# Designing a nanobody against a DUF721 protein

The target, a DUF721 domain-containing protein from Planctomycetota, is represented by this sequence: MNRPSDPPKPRVQSIGSLVGQLISRRGYAQIAATDRFHEAIAAAVGKDLAAEVTVGKLNRGVLKVFAKDSVTIQELTFQKRSIIKQIGKQVPDAKISDIRFAVLTRS

The starting binder is a nanobody (VHH): EVQLVESGGGLVQPGGSLRLSCAASGGTISGFSIGWFRQAPGKEREFVAAIRVSLGRTAYADSVKGRFTISADNSKNTAYLQMNSLKPEDTAVYYCAKASDDRPDDWGQGTLVTVSS

The predicted pose of the binder on its target:
């Protein structure tokens, strides 16, 4: 575990902890990017509204974002430009250009 | 379908106040989020404020926070934008809108607010 930082194990880290190899380095990096997208959304629209959102995949500059119902999508849509701007500040390497909203289907 | 009509615009001096109304017909506002946008000549339309009517949850553009207040009155089926401490850069046509799915698509005709000495 060498390089790089990782908690592996227990190492020393944890795990966490869970460790991480990053069982898949692609999977681990995607989880970290998802968390940063969500933090940017919360900074743009507030924590209460952001708690109703699930970040999906980024594909060709378009981030998919799920919400629990269509009225929540309406709230998010009013602030789409602000969300895109905030993501550009906090996750500039994502090069986001648009967000598409959809209702999250449970289970 | 739901139609929105803005009113309350006018000429006001800097530092003054104005209240805009967004009256809805053809449906109740309690099922929607209502937003205010504005467009100055030669500029793109920009977000001002929004309210999720059933929850009272509000959002504001940074340029108007602390000066503008959005509210709704279900008994009058109307949303309001109280604008205080007005500045010349607030001069614009103000639009209210109901959003659906991915973007606002039901604009009113707008009401002109001019802030000038």
């Amino acid at each position: 575990m060498n390089r790089p930082s990782d908690p592996p194990k227990p190492r020393v880290q944890s795990i966490g902890s869970l460790v991480g190899q990053l069982i898949s380095r692609r999977g681990y990096a995607q989880i970290a990017a998802t968390d940063r997208f969500h933090e940017a959304i919360a900074a743009a629209v507030g924590k209460d509204l952001a708690a109703e959102v699930t970040v999906g995949k980024l594909n060709r500059g378009v981030l998919k974002v799920f919400a629990k119902d269509s009225v929540t999508i309406q709230e998010l849509t009013f602030q789409k430009r602000s969300i895109i701007k905030q993501i550009g500040k906090q996750v500039p390497d994502a090069k986001i250009s648009d967000i598409r909203f959809a209702v999250l289907t449970r289970s | 379908e739901v139609q929105l009509v803005e009113s309350g615009g006018g000429l006001v001096q800097p530092g003054g106040s104005l209240r805009l109304s967004c009256a809805a017909s053809g449906g109740t506002i309690s099922g929607f989020s209502i937003g205010w946008f504005r467009q100055a000549p030669g500029k793109e339309r920009e977000f001002v404020a929004a309210i999720r009517v059933s929850l009272g949850r509000t959002a504001y553009a940074d340029s108007v926070k602390g000066r503008f207040t959005i509210s709704a009155d279900n008994s009058k089926n109307t949303a309001y934008l109280q604008m205080n401490s007005l500045k010349p850069e607030d001069t614009a046509v103000y639009y209210c809108a109901k959003a659906s799915d991915d973007r606002p698509d039901d604009w009113g005709q707008g009401t002109l607010v001019t802030v000038s000495s």

Residues are numbered sequentially along each chain, without an antibody numbering scheme. Nothing here is measured: all structures and outcomes are predictions.

The site is mostly helical, covering target residues V71 to R81, with L49, E52 and D69 nearby. Target F78 meets the binder's S33 (CDR1), F37 and F47 (framework), A50 (CDR2), A99 and P104 (CDR3). The binder's CDR2 arginines, R52 and R57, face an acidic patch formed by target E52, D69 and E75, while its framework E44 pairs with target R81.

Every mutation below is in the binder. Each design is built on and compared with the baseline, the best design so far.

## 1. A97E and R103L

In CDR3, A97 grazes target F78 and R103 grazes target T77. Modeling suggests that, with A97E and R103L, the binder loses much of its affinity. No reliable complex emerges. A carboxylate beside an aromatic ring may be costly, but the mutations cannot be judged separately.

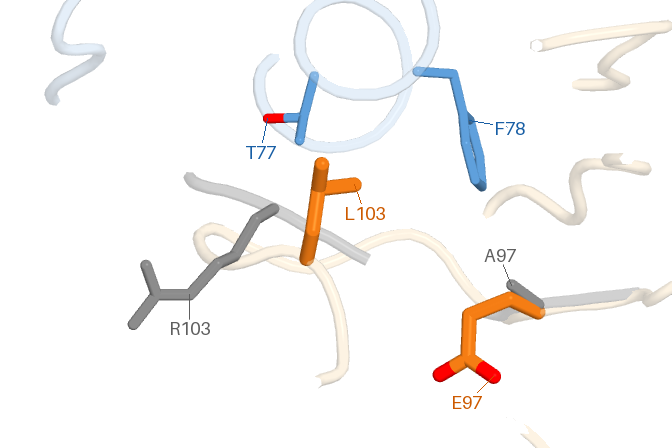
A97E and R103L on the baseline pose near target T77 and F78, with old side chains gray, new ones orange and target residues blue. Dashes in these pictures mark polar contacts in a single prediction; a bond that most other predictions lack is treated as absent in the text.

## 2. F32I and D101W

F32 in CDR1 lightly touches target V71 and Q74, and D101 in CDR3 makes a backbone hydrogen bond to target T77. Predicted engagement by the F32I/D101W variant wanes sharply. Its placement is uncertain; tryptophan may crowd the helix, though either mutation could be responsible.

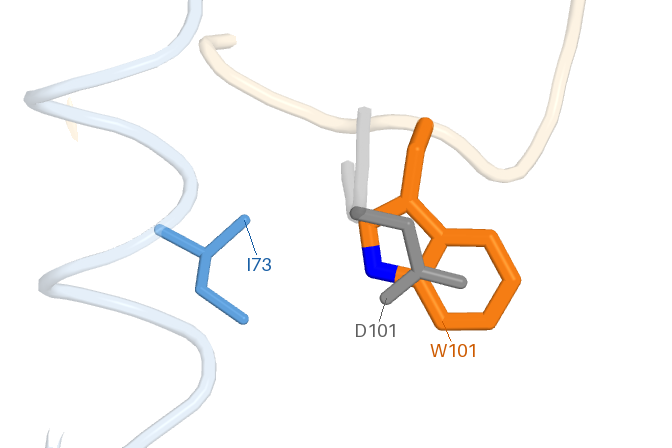
D101W on the baseline pose, near target I73.

## 3. F32L and S33P

Next to the marginal F32, S33 rests against target E75 and F78 and makes a backbone hydrogen bond to Q74. Given F32L and S33P, the variant is expected to far surpass the baseline in binding. Both mutations are carried forward.

L32 has no lasting target contact. P33 gives up the hydrogen bond but nestles against target V71, Q74, E75 and F78. Proline plausibly supplies a compact nonpolar surface and stiffens CDR1, although L32 may contribute by shaping the loop.

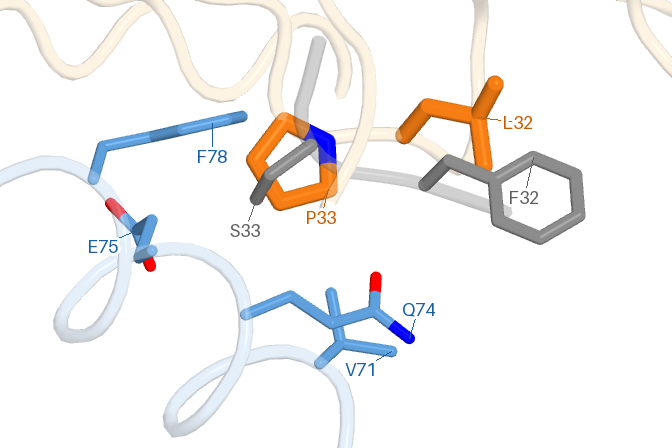
F32L and S33P with target V71, Q74, E75 and F78.

## 4. G35Q and D101Y

G35, at the end of CDR1, skims target F78, and D101 now only brushes target T77. With G35Q and D101Y, modeled affinity falls steeply. The complex cannot be placed with confidence. Both mutations add bulk, so crowding is a reasonable guess.

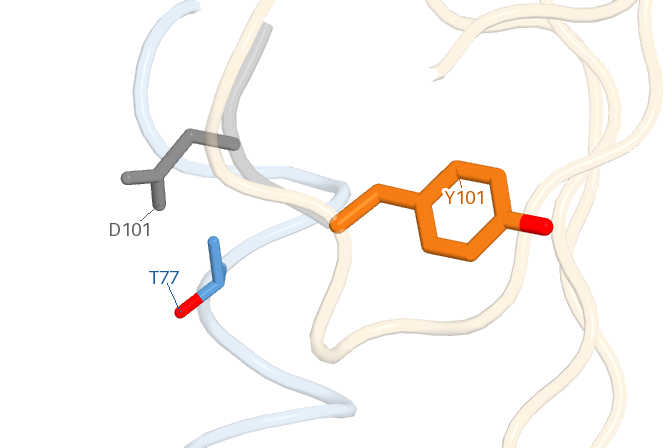
D101Y on the baseline pose, near target T77.

## 5. R52N

The binder's R52 lies against target V71 and E75, hydrogen-bonds to T72 and forms a salt bridge with E75. Engagement by the R52N variant is predicted to weaken greatly.

N52 still touches and hydrogen-bonds to E75, but the salt bridge and the V71 and T72 contacts disappear. A short, neutral amide apparently cannot replace arginine's reach and charge.

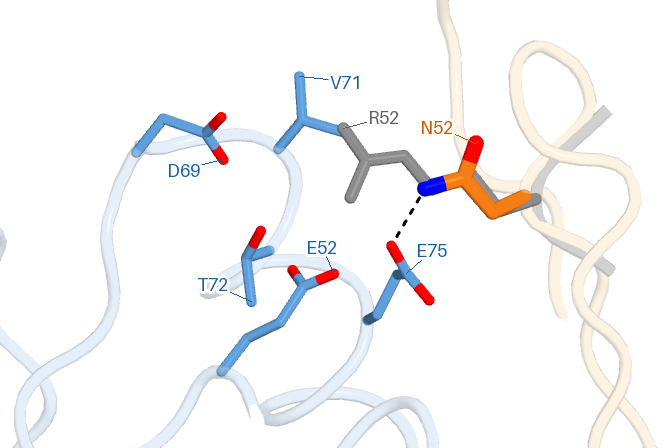
R52N with target E52, D69, V71, T72 and E75.

## 6. R52Y

This design again replaces R52, the partner of target V71, T72 and E75. Given R52Y, the variant is expected to fall far short of the baseline. No dependable pose is found. Tyrosine is long and can donate a hydrogen bond, but its rigid, uncharged ring probably suits this acidic patch poorly.

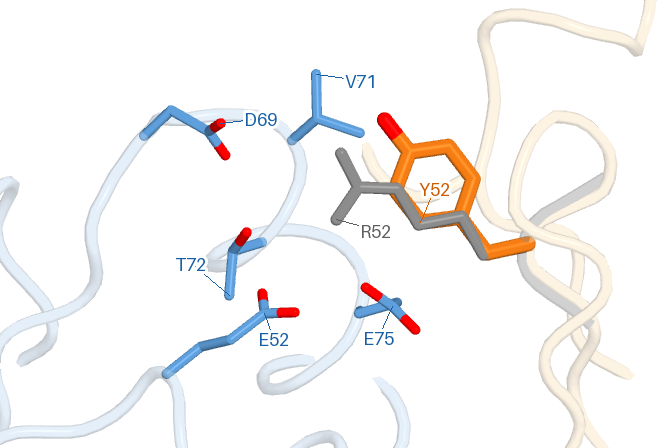
R52Y on the baseline pose, with target E52, D69, V71, T72 and E75.

## 7. A97V and K98M

A97 and K98, at the base of CDR3, each graze target F78. Modeling suggests that A97V with K98M costs the binder a great deal of affinity. The docking is uncertain, and the faint original contacts do not explain the loss.

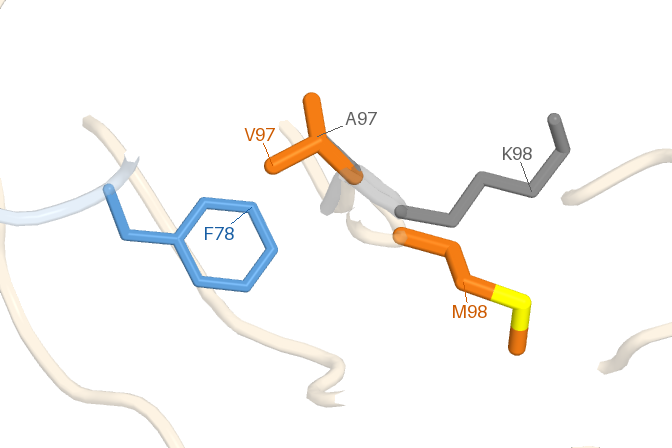
A97V and K98M on the baseline pose, near target F78.

## 8. R57L and K98R

R57 leans on target L49 and forms salt bridges with target E52 and E75, while K98 skims target F78. Predicted engagement by the R57L/K98R variant drops sharply, leaving no trustworthy pose. Leucine cannot pair with glutamates, making it a likelier cause than the conservative K98R, though neither is tested alone.

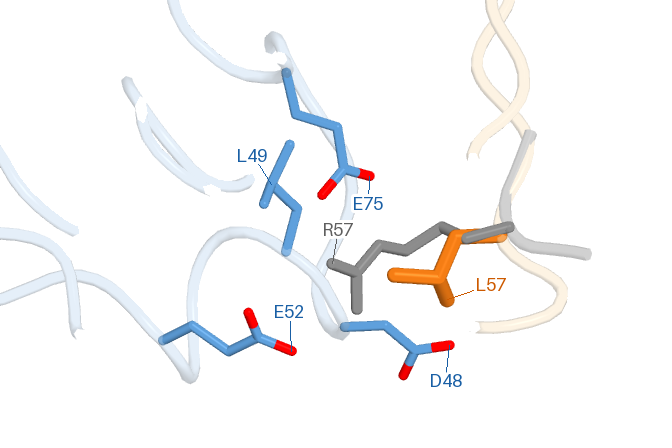
R57L on the baseline pose, with target D48, L49, E52 and E75.

## 9. A99L and D102G

In CDR3, A99 sits against target Q74, and D102 brushes target R81. Given A99L and D102G, binding is expected to be much weaker than the baseline's. The modeled arrangement is unreliable. Leucine may overfill alanine's space, or glycine may loosen the loop.

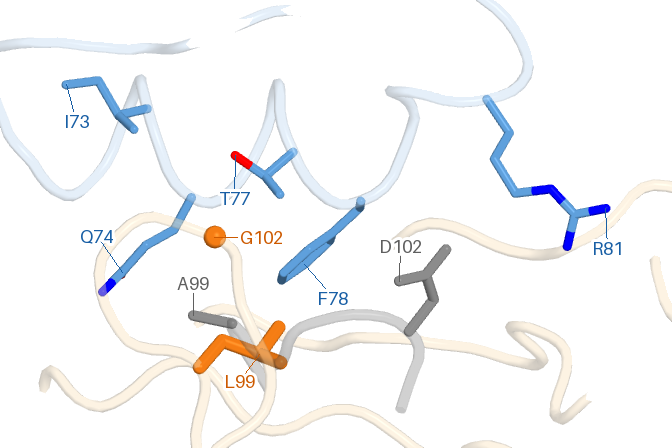
A99L and D102G with target I73, Q74, T77, F78 and R81.

## 10. I34V and S100E

I34 in CDR1 makes slight contact with target F78, as S100 in CDR3 does with target T77. Modeling suggests a large loss of affinity with I34V and S100E. No convincing complex forms, and such peripheral contacts offer no clear explanation.

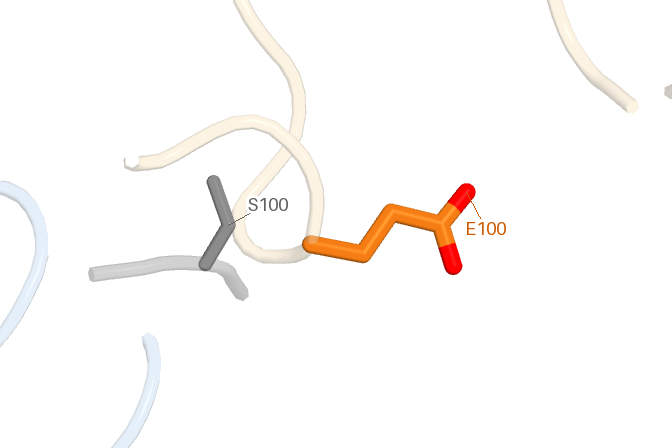
S100E, with no target residue close enough to be drawn.

## 11. G35S and R57W

G35 skims target F78, while R57 contacts target L49 and pairs with target E52 and E75. Engagement by the G35S/R57W variant is computed to wane severely, with no well-defined pose. As in design 8, the loss of R57's charge is a plausible cause, but a side chain at position 35 could also interfere.

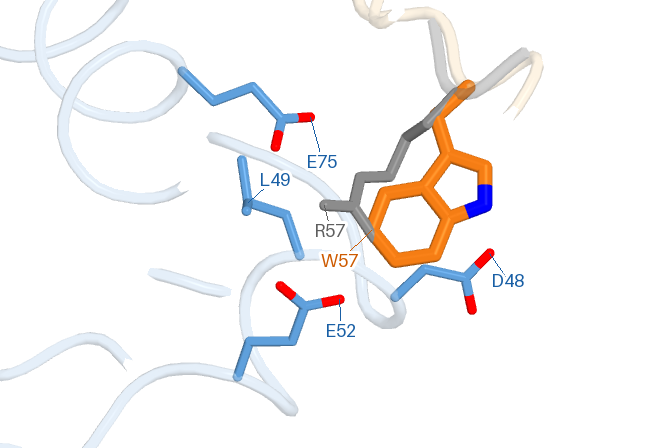
R57W on the baseline pose, with target D48, L49, E52 and E75.

## 12. A50Y

A50 in CDR2 only lightly touches target F78 in this baseline. Given A50Y, the variant is expected to fall short of the baseline in binding.

Y50 hydrogen-bonds to target E75 and presses against E75, F78 and Q79, yet the binder's A99 loses its contact with target Q74. The ring may nudge the helix out of place, so that local gains come at a cost elsewhere.

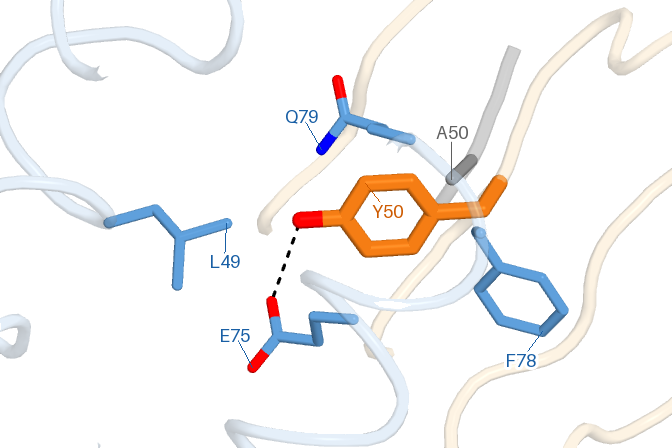
A50Y with target L49, E75, F78 and Q79.

## 13. P104I

P104 in CDR3 has no persistent target contact in the current baseline. Modeling suggests that P104I gains affinity for the binder, and this design becomes the baseline.

I104 settles against target F78. The binder's A99 also gains contact with target T77, and its D102 with target F101, although R52 loses its hydrogen bond to target T72. Isoleucine probably covers the aromatic ring better, and removing proline may let CDR3 adjust to the surface.

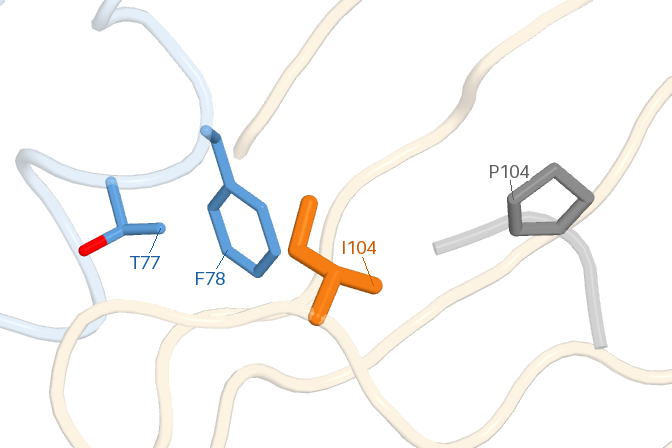
P104I near target T77 and F78, with the previous binder laid onto the new pose.

## 14. R52F and I104V

R52 contacts target V71 and forms a salt bridge with E75, while I104 rests on target F78. Predicted engagement by the R52F/I104V variant declines steeply, and its pose is unresolved. Losing arginine fits designs 5 and 6, though the shorter valine may also cover F78 less well.

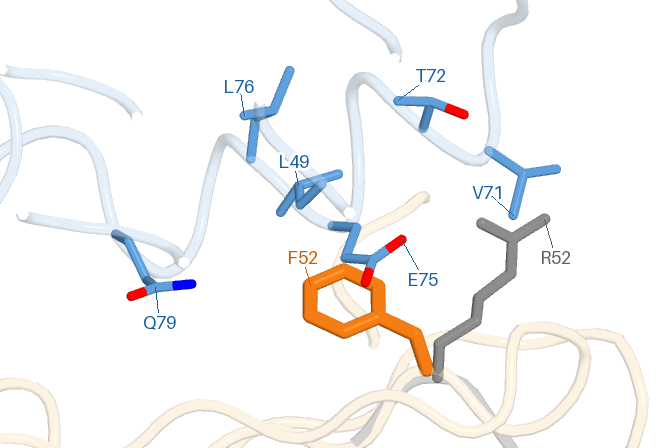
R52F on the baseline pose, with target L49, V71, T72, E75, L76 and Q79.

## 15. G31S and T58I

G31 in CDR1 grazes target V71, and T58 in CDR2 makes no consistent target contact. Given G31S and T58I, the variant is expected to outdo the baseline in binding. Both are carried forward.

Neither new residue holds a contact with the target, but the binder's R52 regains its hydrogen bond to target T72. The benefit may be indirect, through loop shape, and cannot be assigned to either mutation.

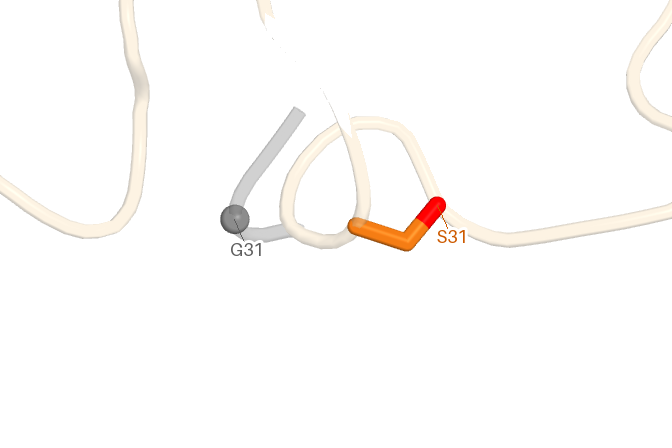
G31S, with the previous binder laid onto the new pose and no target residue close enough to be drawn.

## 16. L32I and R52K

L32 brushes target Q74, while R52 contacts target V71, hydrogen-bonds to T72 and pairs with E75. Modeling suggests that the binder loses affinity with L32I and R52K.

I32 still brushes Q74. K52 stays against V71 and E75 but makes neither the hydrogen bond nor the salt bridge. Charge alone seems insufficient: arginine's longer reach and broad guanidinium group probably matter, though L32I may share in the loss.

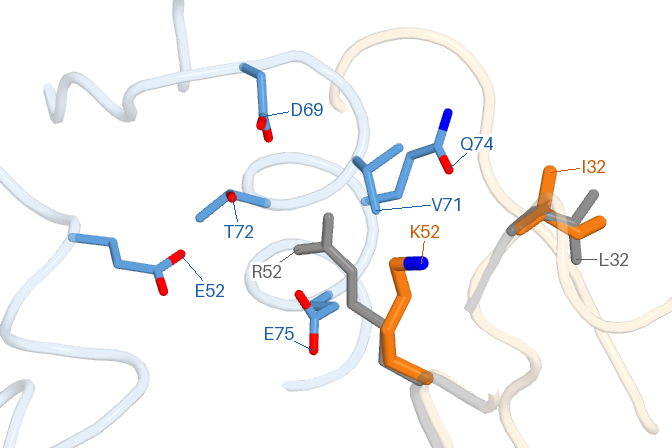
L32I and R52K with target E52, D69, V71, T72, Q74 and E75.

## 17. I34V

I34 remains in marginal contact with target F78. Predicted engagement by the I34V variant persists essentially unchanged, and the baseline keeps I34.

V34 touches F78 just as lightly, so the missing carbon seems to matter little. This points to S100E as the problem in design 10, although that design had a different baseline.

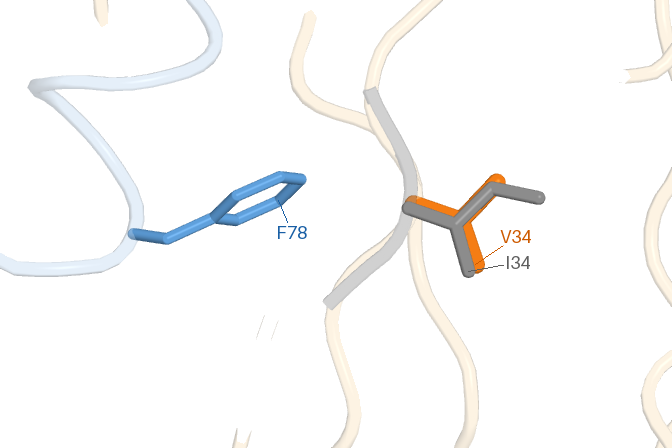
I34V near target F78.

## 18. A97I and D101L

A97 grazes target F78, and D101 skirts target I73, Q74 and T77. Given A97I and D101L, the variant is expected to bind far less well than the baseline. No credible pose results. This echoes the earlier replacements at both positions, perhaps through crowding or a reshaped CDR3, but each of those also came with a second mutation.

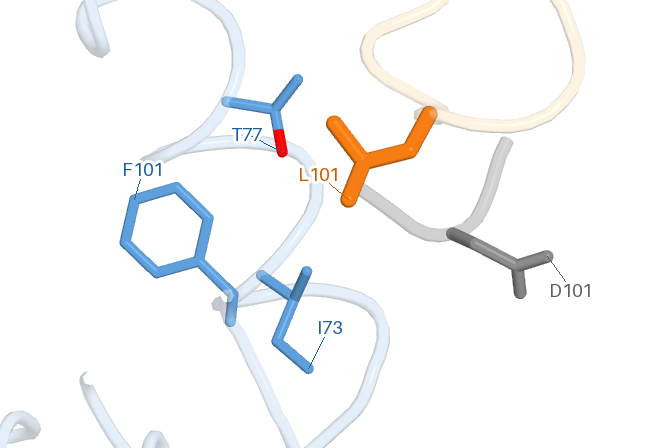
D101L on the baseline pose, with target I73, T77 and F101.

## What this target wants from a binder

The best design is design 15, which carries G31S, F32L, S33P, T58I and P104I: EVQLVESGGGLVQPGGSLRLSCAASGGTISSLPIGWFRQAPGKEREFVAAIRVSLGRIAYADSVKGRFTISADNSKNTAYLQMNSLKPEDTAVYYCAKASDDRIDDWGQGTLVTVSS

Its interface is modeled with confidence, and it is predicted to bind far better than the starting nanobody.

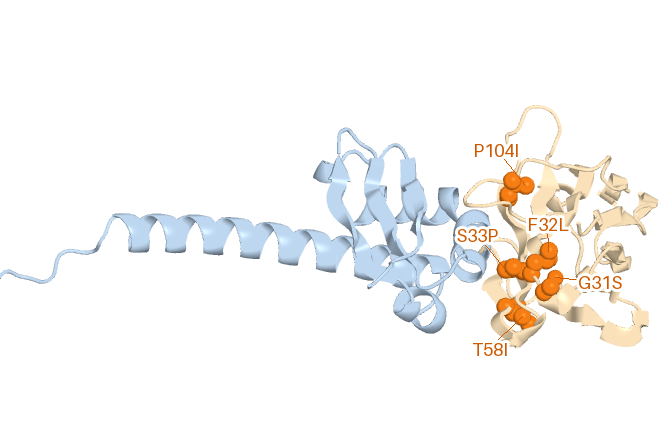
The final complex, with the target pale blue, the binder pale orange and side chains that differ from the start as orange spheres.

The predictions favor a fitted nonpolar surface around target F78, made of the binder's P33, F37, F47, A50 and I104. The binder's small A99 sits against target Q74 and T77, and its D102 hydrogen-bonds to the backbone of target F101. L32, S31 and I58 accompany predicted gains without firm contacts of their own.

At the acidic patch, the predictions favor arginine at binder positions 52 and 57. R52 joins target T72 and E75, and R57 bridges target E52 and E75, with the evidence strongest for R52, which is tested alone. The binder's E44 keeps its salt bridge to target R81, though it is never varied.

The changes to avoid are replacing either arginine, even with lysine at 52, and placing a bulky ring at 50. Enlarging G35, A97 or A99, or replacing K98, S100 or D101, also looks risky, although that evidence comes only from paired mutations.